# Mutating a nanobody against a LysR family transcriptional regulator

The target is a LysR family transcriptional regulator: MEHKLSLDEFDALEQVSTLKKGAKPSACVNRNAKRLSGIKLIAFRRDGGLELTDNGRQFLFIKQCLDGLRTLADGGSHSLPSAVAQFLARKSHIEAANEPGQWQITERGRESLAESASQA

The starting nanobody, numbered sequentially: DVQLVESGGGLVQPGGSLRLSCAASGRTFSKYAMGWFRQAPGKEREFIGAISRSGDRTYYALSEKGRFTISRDNSKNTLYLQMNSLRPEDTAVYYCAAALNLILGIIIVNYWGQGTLVTVSS

This is the structural model for those sequences.
């Protein structure tokens, strides 16, 4: 079970993850900041800028893992970000494909993807 | 904001049973998956199990196979842990937790309870 975020809220979360010190937040970040802060996915630094919390980083990482699984489930084999690949491989959700640096989804990975999609 | 208060801990003999409660106050208990953790002296906090928002699915760590049962009553904003066949190694502080996410074997805890001590000893 998970606390659902909209695509707009995920976009805001991702934009905070790359926001440089002193840069102006986008309109997307500004309209979502109160909600994301209220559920402790982002926080204000002492200088007033925004940053991800540990929970925010984990939430974004899980989305990256699910997006990776969906990409593999839709078409054969593909490369993935290193951290995502290591995590999913350790859990036997993916395995090395024939092409170096590429991955393919396992039956275990398909089960986990299906479980996440069927959440009510 | 969710505040979590555990109760029901105490001294129990090996082989005995104990039921822990976690009372939630604040906004929306029913919007969180809930979990139980414990921490024995000198050890890291250990996951026991979790229950979905509606209560229709439960997940347990392998080490707790068949002895513990997690349930919730959303009308009373209360999470429960029924512990049976208790052993001295179950001695720990037990914590309830409100989780944002329980996916891919990752539990993201947003709120922790204060803990309740369970001592299993003769």
């Amino acid at each position: 079970m998970e606390h659902k975020l909209s695509l707009d809220e995920f976009d805001a979360l991702e934009q905070v993850s790359t926001l440089k010190k002193g840069a102006k937040p986008s309109a997307c970040v500004n309209r979502n900041a109160k909600r994301l802060s209220g559920i402790k996915l982002i926080a204000f630094r002492r200088d007033g800028g925004l940053e991800l919390t540990d929970n925010g980083r984990q939430f974004l990482f899980i989305k990256q893992c699910l997006d990776g699984l969906r990409t593999l489930a839709d078409g054969g084999s593909h490369s993935l970000p290193s951290a995502v690949a290591q995590f999913l491989a350790r859990k036997s959700h993916i395995e090395a494909a024939n092409e170096p640096g590429q991955w393919q989804i396992t039956e275990r990975g398909r089960e986990s993807l299906a479980e996440s999609a069927s959440q009510a | 904001d969710v505040q979590l208060v555990e109760s029901g801990g105490g001294l129990v003999q090996p082989g005995g049973s104990l039921r822990l409660s976690c009372a939630a106050s604040g906004r929306t208990f029913s919007k969180y998956a809930m979990g139980w953790f414990r921490q024995a002296p000198g050890k890291e906090r250990e996951f026991i199990g979790a229950i979905s928002r509606s209560g229709d699915r439960t997940y347990y760590a392998l080490s707790e196979k068949g002895r513990f049962t997690i349930s919730r009553d959303n009308s009373k904003n209360t999470l429960y842990l029924q512990m049976n066949s208790l052993r001295p190694e179950d001695t720990a502080v037990y914590y309830c937790a409100a989780a944002l996410n329980l996916i891919l074997g990752i539990i993201i805890v947003n709120y922790w309870g204060q803990g309740t001590l369970v001592t299993v000893s003769s």

All structures and outcomes here come from prediction, not from measurement.

## L to K at position 100, L to W at position 102

Q: In the binder's CDR3, L100 rests against target H3, their backbones hydrogen-bonded, while L102 has no steady partner. What do lysine and tryptophan do?

A: Computed binding goes down, and no reliable pose emerges. Either the charge or the bulk could be responsible. The starting design remains the parent.

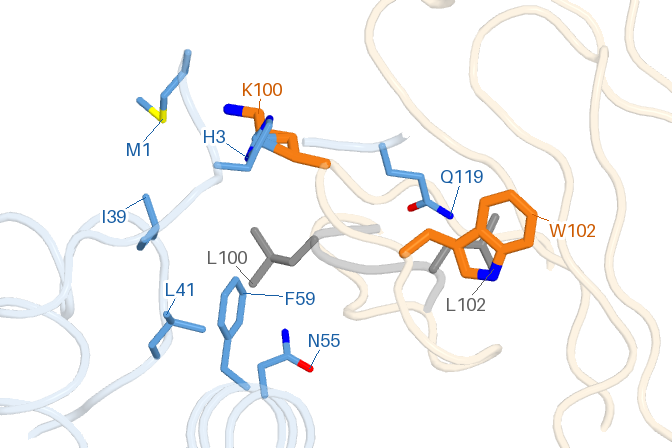
L to K at position 100 and L to W at position 102 near target H3, F59 and Q119, with old side chains gray, new ones orange and target residues blue. Only one of the repeated predictions is pictured each time, with dashes for its possible hydrogen bonds; some don't hold up in repeat predictions, and the text doesn't count them.

## R to A at position 53

Q: Binder R53, in CDR2, leans on target M1. What if it shrinks to alanine?

A: The mutation is predicted to stabilize the complex, and this mutant becomes the parent. A53 only grazes target A120, but binder R57, I103 and L104 gain contacts with target E115, S116 and C65 respectively, while I103 leaves target I62. Removing the long arginine may let the loops settle differently.

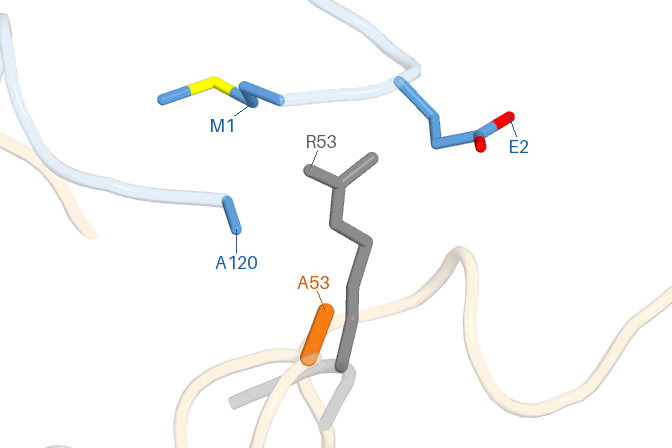
R to A at position 53, with target M1, E2 and A120.

## L to V at position 104

Q: CDR3's L104 sits against target C65, L66 and F87. How does valine compare?

A: The modelled interaction gets much weaker, with no dependable pose. Valine is probably too short to reach into this hydrophobic patch.

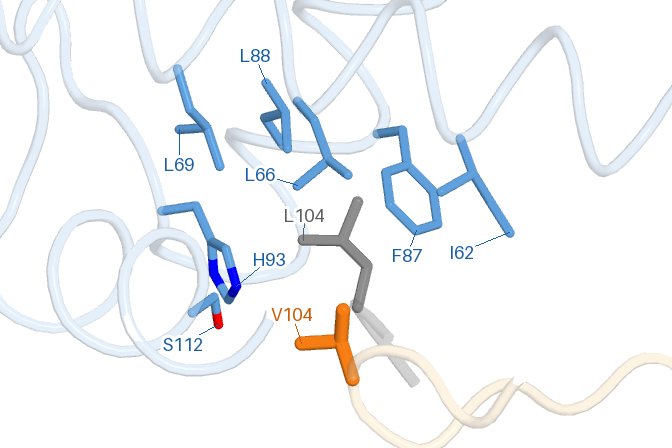
L to V at position 104, overlaid on the parent's pose, with target L66, F87 and L88.

## N to I at position 101

Q: CDR3's N101 touches target I62. What follows from making it isoleucine?

A: The change is predicted to be harmful. I101 meets target H3 and F59, but binder L100 stops packing against H3, and binder R57 loses its salt bridge to target E115. Those losses may outweigh the new packing.

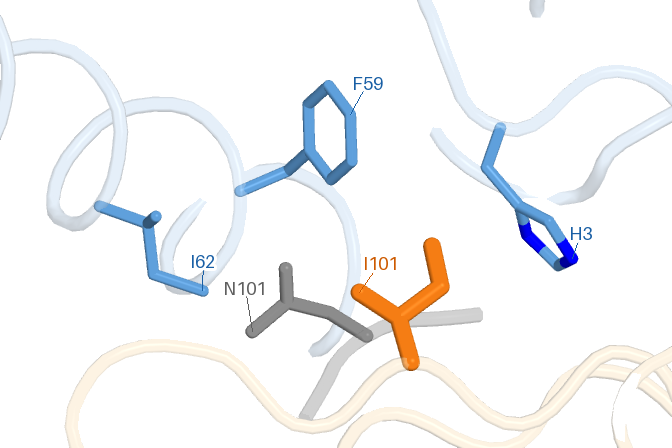
N to I at position 101, with target H3, F59 and I62.

## R to Y at position 57

Q: CDR2's R57 lies against target E115 and forms a salt bridge with it. How does tyrosine fare?

A: It is predicted to destabilize the complex. Y57 merely brushes target S118, and binder L104 loses target F87. A neutral ring cannot replace the charge pair, which likely contributes.

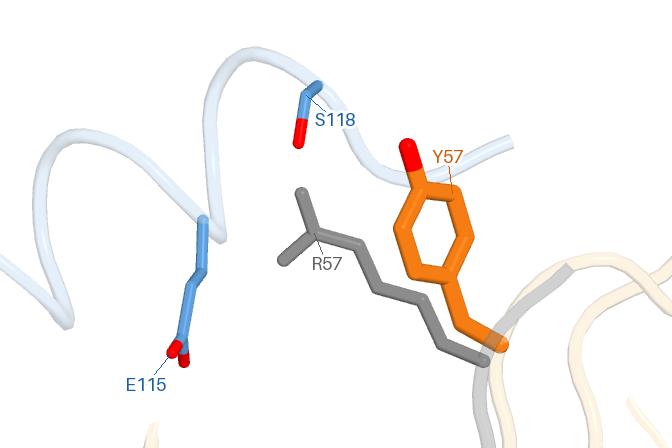
R to Y at position 57, with target E115 and S118.

## I to V at position 103, I to P at position 108

Q: In CDR3, I103 contacts target M1, L66 and S116, and I108 contacts target N55, Q58, F59 and I62. What happens with valine and proline?

A: Computed binding goes down sharply, leaving no trustworthy pose. Lost hydrophobic surface or proline's backbone constraint could explain it, but the mutations cannot be judged separately.

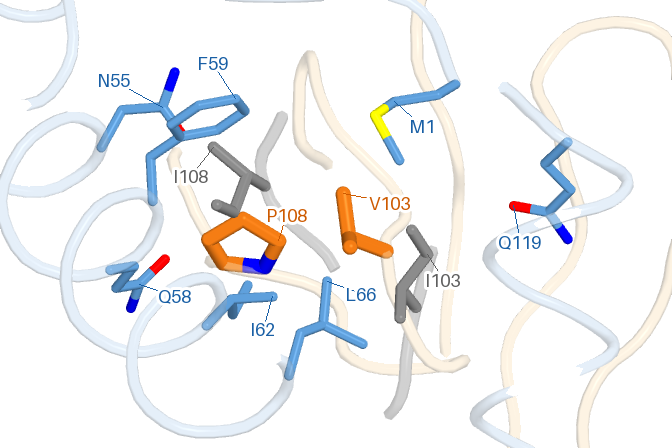
I to V at position 103 and I to P at position 108, with target N55, F59, I62 and L66.

## I to V at position 108

Q: What if binder I108, lying along target N55, Q58, F59 and I62, loses one carbon?

A: The modelled interaction gets stronger, making this the new parent. V108 keeps all those partners except I62, which binder I103 picks up, and binder L100 regains its backbone hydrogen bond to target H3. The smaller side chain may sit more easily against the helix.

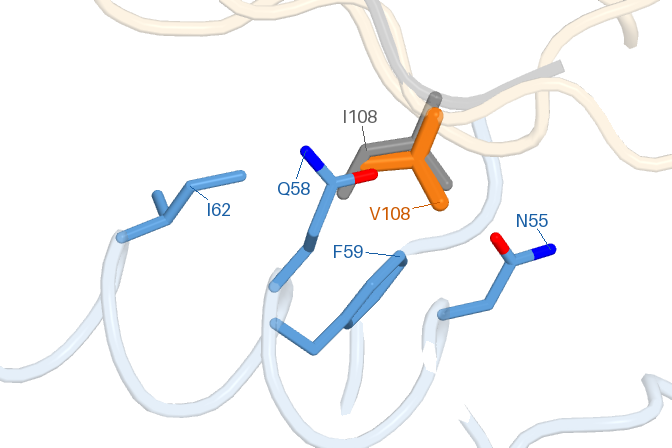
I to V at position 108, with target N55, Q58, F59 and I62.

## K to Y at position 31, L to N at position 102

Q: CDR1's K31 skims target M1, E2 and H3, and CDR3's L102 skims target E2 and Q119. What do tyrosine and asparagine bring?

A: Together they are predicted to be very harmful, and the binder cannot be placed with confidence. The faint original contacts do not explain this.

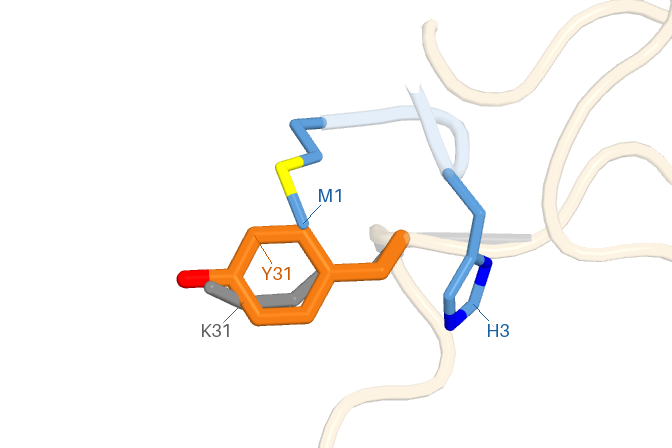
K to Y at position 31, overlaid on the parent's pose, with target M1 and H3.

## Y to W at position 59, L to K at position 102

Q: CDR2's Y59 has no consistent partner, and binder L102 only brushes target E2 and Q119. How do tryptophan and lysine compare?

A: The pair is predicted to destabilize the complex greatly. No reliable pose remains, and the cause is unclear.

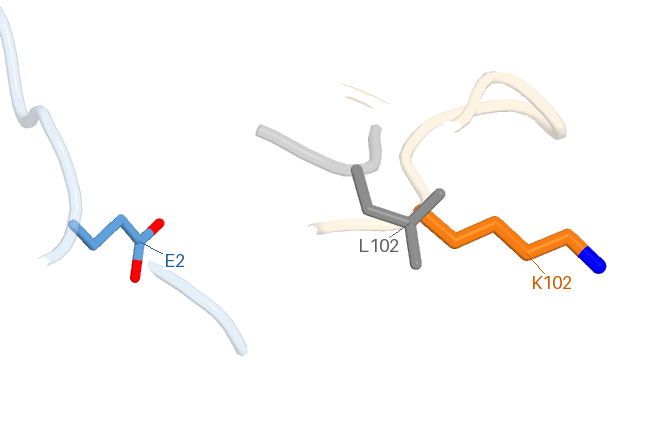
L to K at position 102, with target E2.

## L to I at position 100

Q: Binder L100 now touches target H3, L41 and F59, with a backbone hydrogen bond to H3. What does its isomer do?

A: Computed binding goes down steeply, without a settled pose. Isoleucine branches next to the backbone, which may fit poorly here despite its equal size.

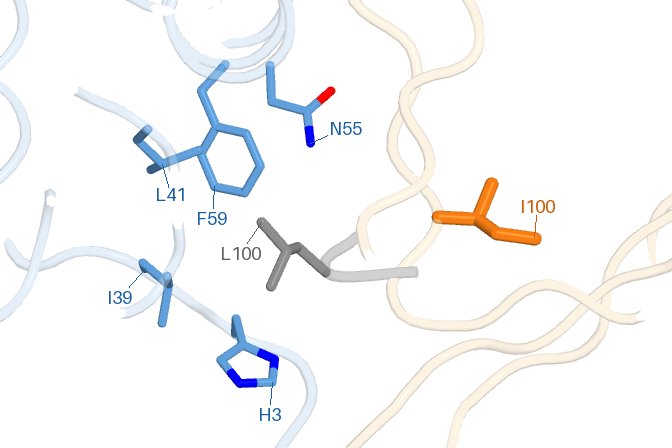
L to I at position 100, overlaid on the parent's pose, with target H3, L41 and F59.

## V to Y at position 108

Q: Binder V108 rests on target N55, Q58 and F59. What about tyrosine?

A: The modelled interaction gets far weaker, and no convincing pose appears. The ring probably needs more room than the helix face allows.

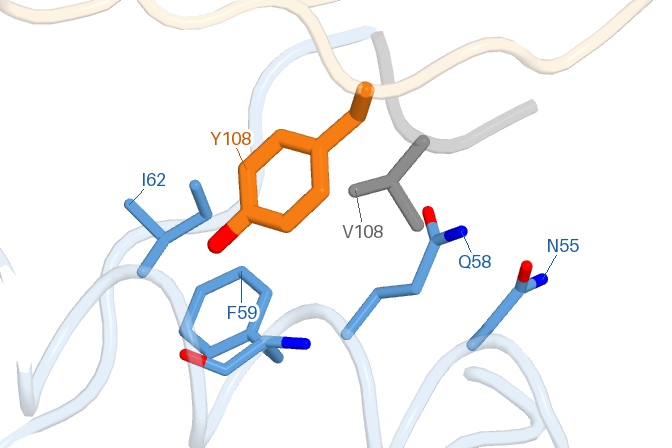
V to Y at position 108, with target N55, Q58, F59 and I62.

## N to K at position 101, L to F at position 102

Q: Binder N101 now contacts target F59, while L102 grazes target E2 and Q119. What happens with lysine and phenylalanine?

A: The pair is predicted to be helpful, and both are carried forward. K101 lies against target F59 and I62, while F102 just reaches target E115. Binder I103 trades target L66 for E115 and S116, and binder L100 loses its backbone hydrogen bond. Lysine's long hydrocarbon stem may add packing, though neither mutation can be credited alone.

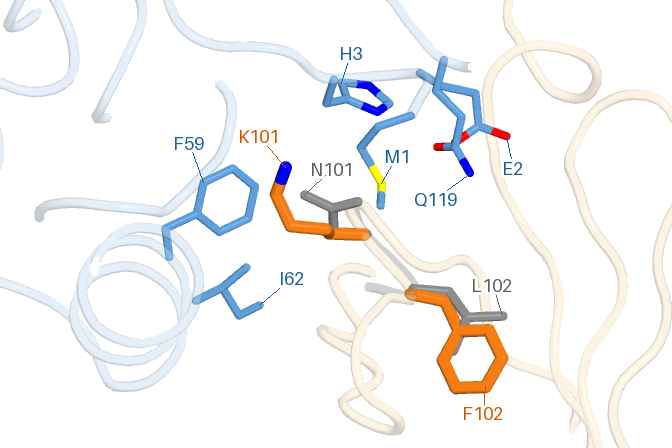
N to K at position 101 and L to F at position 102, with target E2, F59, I62 and Q119.

## L to P at position 100, N to L at position 110

Q: In CDR3, L100 touches target H3 and F59, and N110 touches target K40. How do proline and leucine fare?

A: They are predicted to destabilize the complex severely. P100 keeps both partners and L110 moves to target H3, so contacts explain little. Proline may strain the loop, but its effect is not isolated.

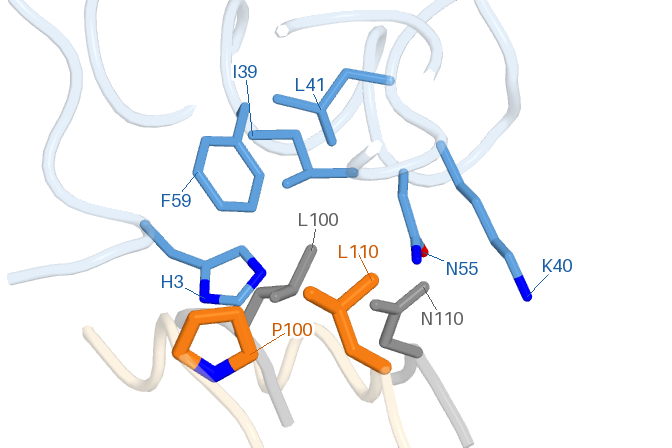
L to P at position 100 and N to L at position 110, with target H3, K40 and F59.

## Y to L at position 59, L to I at position 100

Q: Binder Y59 now hydrogen-bonds to target E115, and L100 meets target H3 and F59. What do leucine and isoleucine do?

A: Computed binding goes down a long way. The pose shifts, neither new residue holds a steady contact, and binder K101 loses target F59 and I62. The missing hydroxyl and the altered branching could both matter.

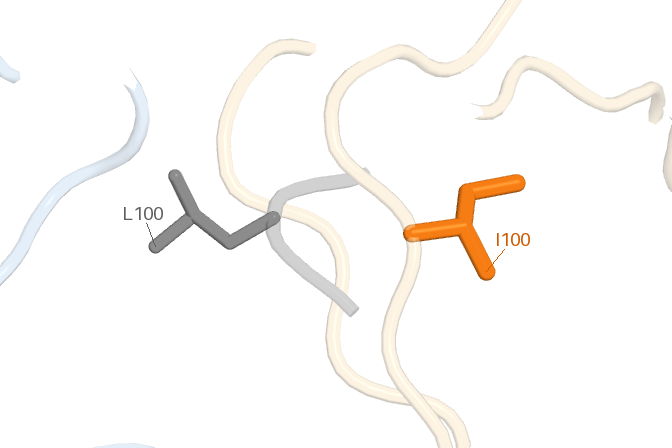
L to I at position 100, with the parent overlaid on the mutant's pose and no target residue near enough to draw.

## S to H at position 52

Q: CDR2's S52 has no regular target contact in this parent. What does histidine change?

A: It is predicted to be harmless but no real gain, so the parent keeps serine. H52 hydrogen-bonds to target E2 and E115, and binder L100 and K101 gain hydrogen bonds to target H3. The cost of stripping water from polar groups may cancel the benefit.

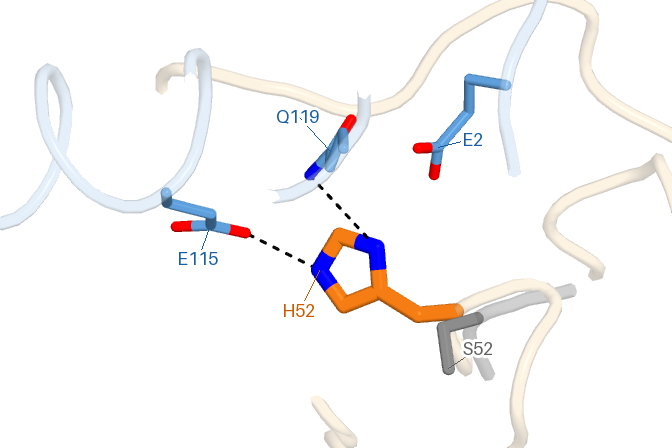
S to H at position 52, with target E2, E115 and Q119.

## L to T at position 100

Q: What if binder L100, against target H3 and F59, becomes the smaller, polar threonine?

A: The modelled interaction gets weaker. T100 keeps only F59, and binder Y32 also loses target H3. New polar contacts, including a salt bridge from binder K101 to target E2, apparently cannot repay the lost packing.

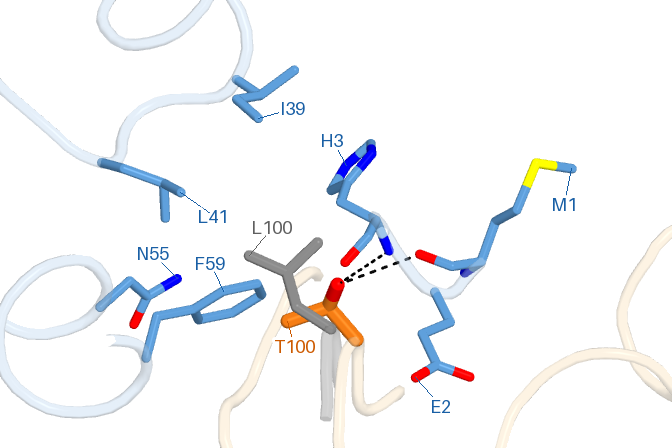
L to T at position 100, with target E2, H3 and F59.

## K to L at position 101, V to F at position 108

Q: Binder K101 contacts target F59 and I62, and V108 contacts target N55 and F59. How do leucine and phenylalanine compare?

A: They are predicted to be highly harmful, with no dependable pose. Crowding at 108 would match the tyrosine result, though L101 may contribute.

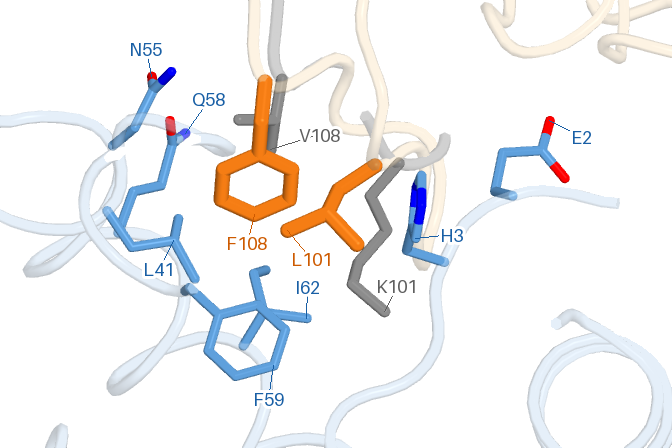
K to L at position 101 and V to F at position 108, with target N55, F59 and I62.

## L to I at position 100, beside K101 and F102

Q: Binder L100 touches target H3 and F59. How does isoleucine alone fare in this parent?

A: Computed binding again goes down sharply, and the pose is uncertain. The preference for leucine's shape seems to survive the change of neighbours.

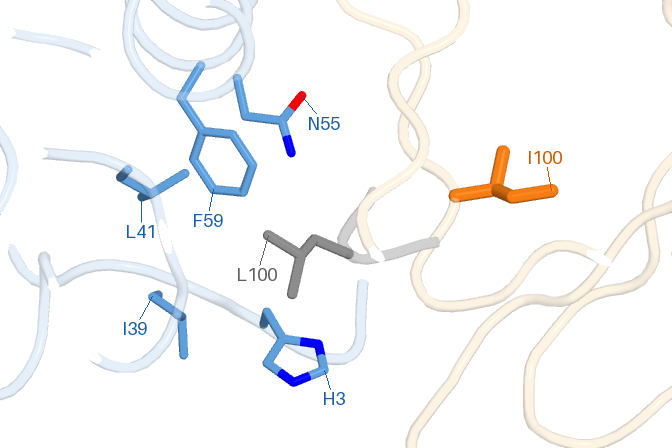
L to I at position 100, overlaid on the parent's pose, with target H3, L41 and F59.

## What the predictions favor

The best design overall: DVQLVESGGGLVQPGGSLRLSCAASGRTFSKYAMGWFRQAPGKEREFIGAISASGDRTYYALSEKGRFTISRDNSKNTLYLQMNSLRPEDTAVYYCAAALKFILGIIVVNYWGQGTLVTVSS

It carries R to A at position 53, N to K at position 101, L to F at position 102 and I to V at position 108. Its predicted binding is far better than the starting design's, with moderate confidence in the modelled interface.

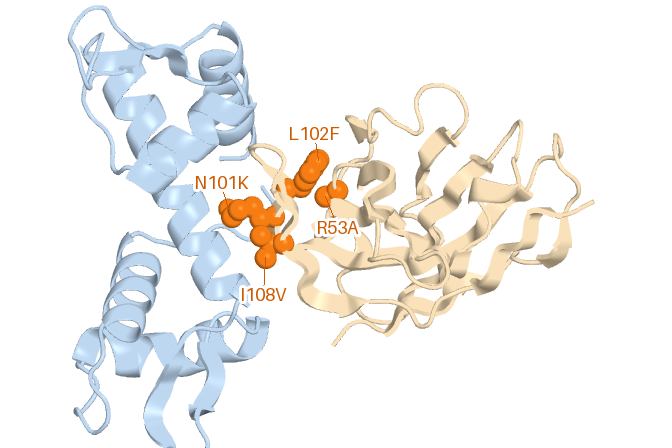
The final complex, with the target pale blue, the binder pale orange and the mutated side chains as orange spheres.

The predictions favor a largely hydrophobic CDR3 spread over the target's helices. Binder I103, L104 and I106 together cover target F61, I62, L66 and F87. Leucine is preferred at 100, against target H3 and F59, and compact valine at 108, beside the backbone hydrogen bond from binder V109 to target N55. Binder K101 and F102 are supported only as a pair. In CDR2, the models favor a small residue at 53 and arginine at 57, which joins binder Y59 in making polar contacts with target E115.

They disfavor branching next to the backbone at binder position 100, shortening leucine 104, an aromatic ring at 108 and tyrosine at 57. Prolines in CDR3 also fare poorly, though only double mutants test them. Extra hydrogen bonds, as at 52, do not guarantee stronger predicted binding.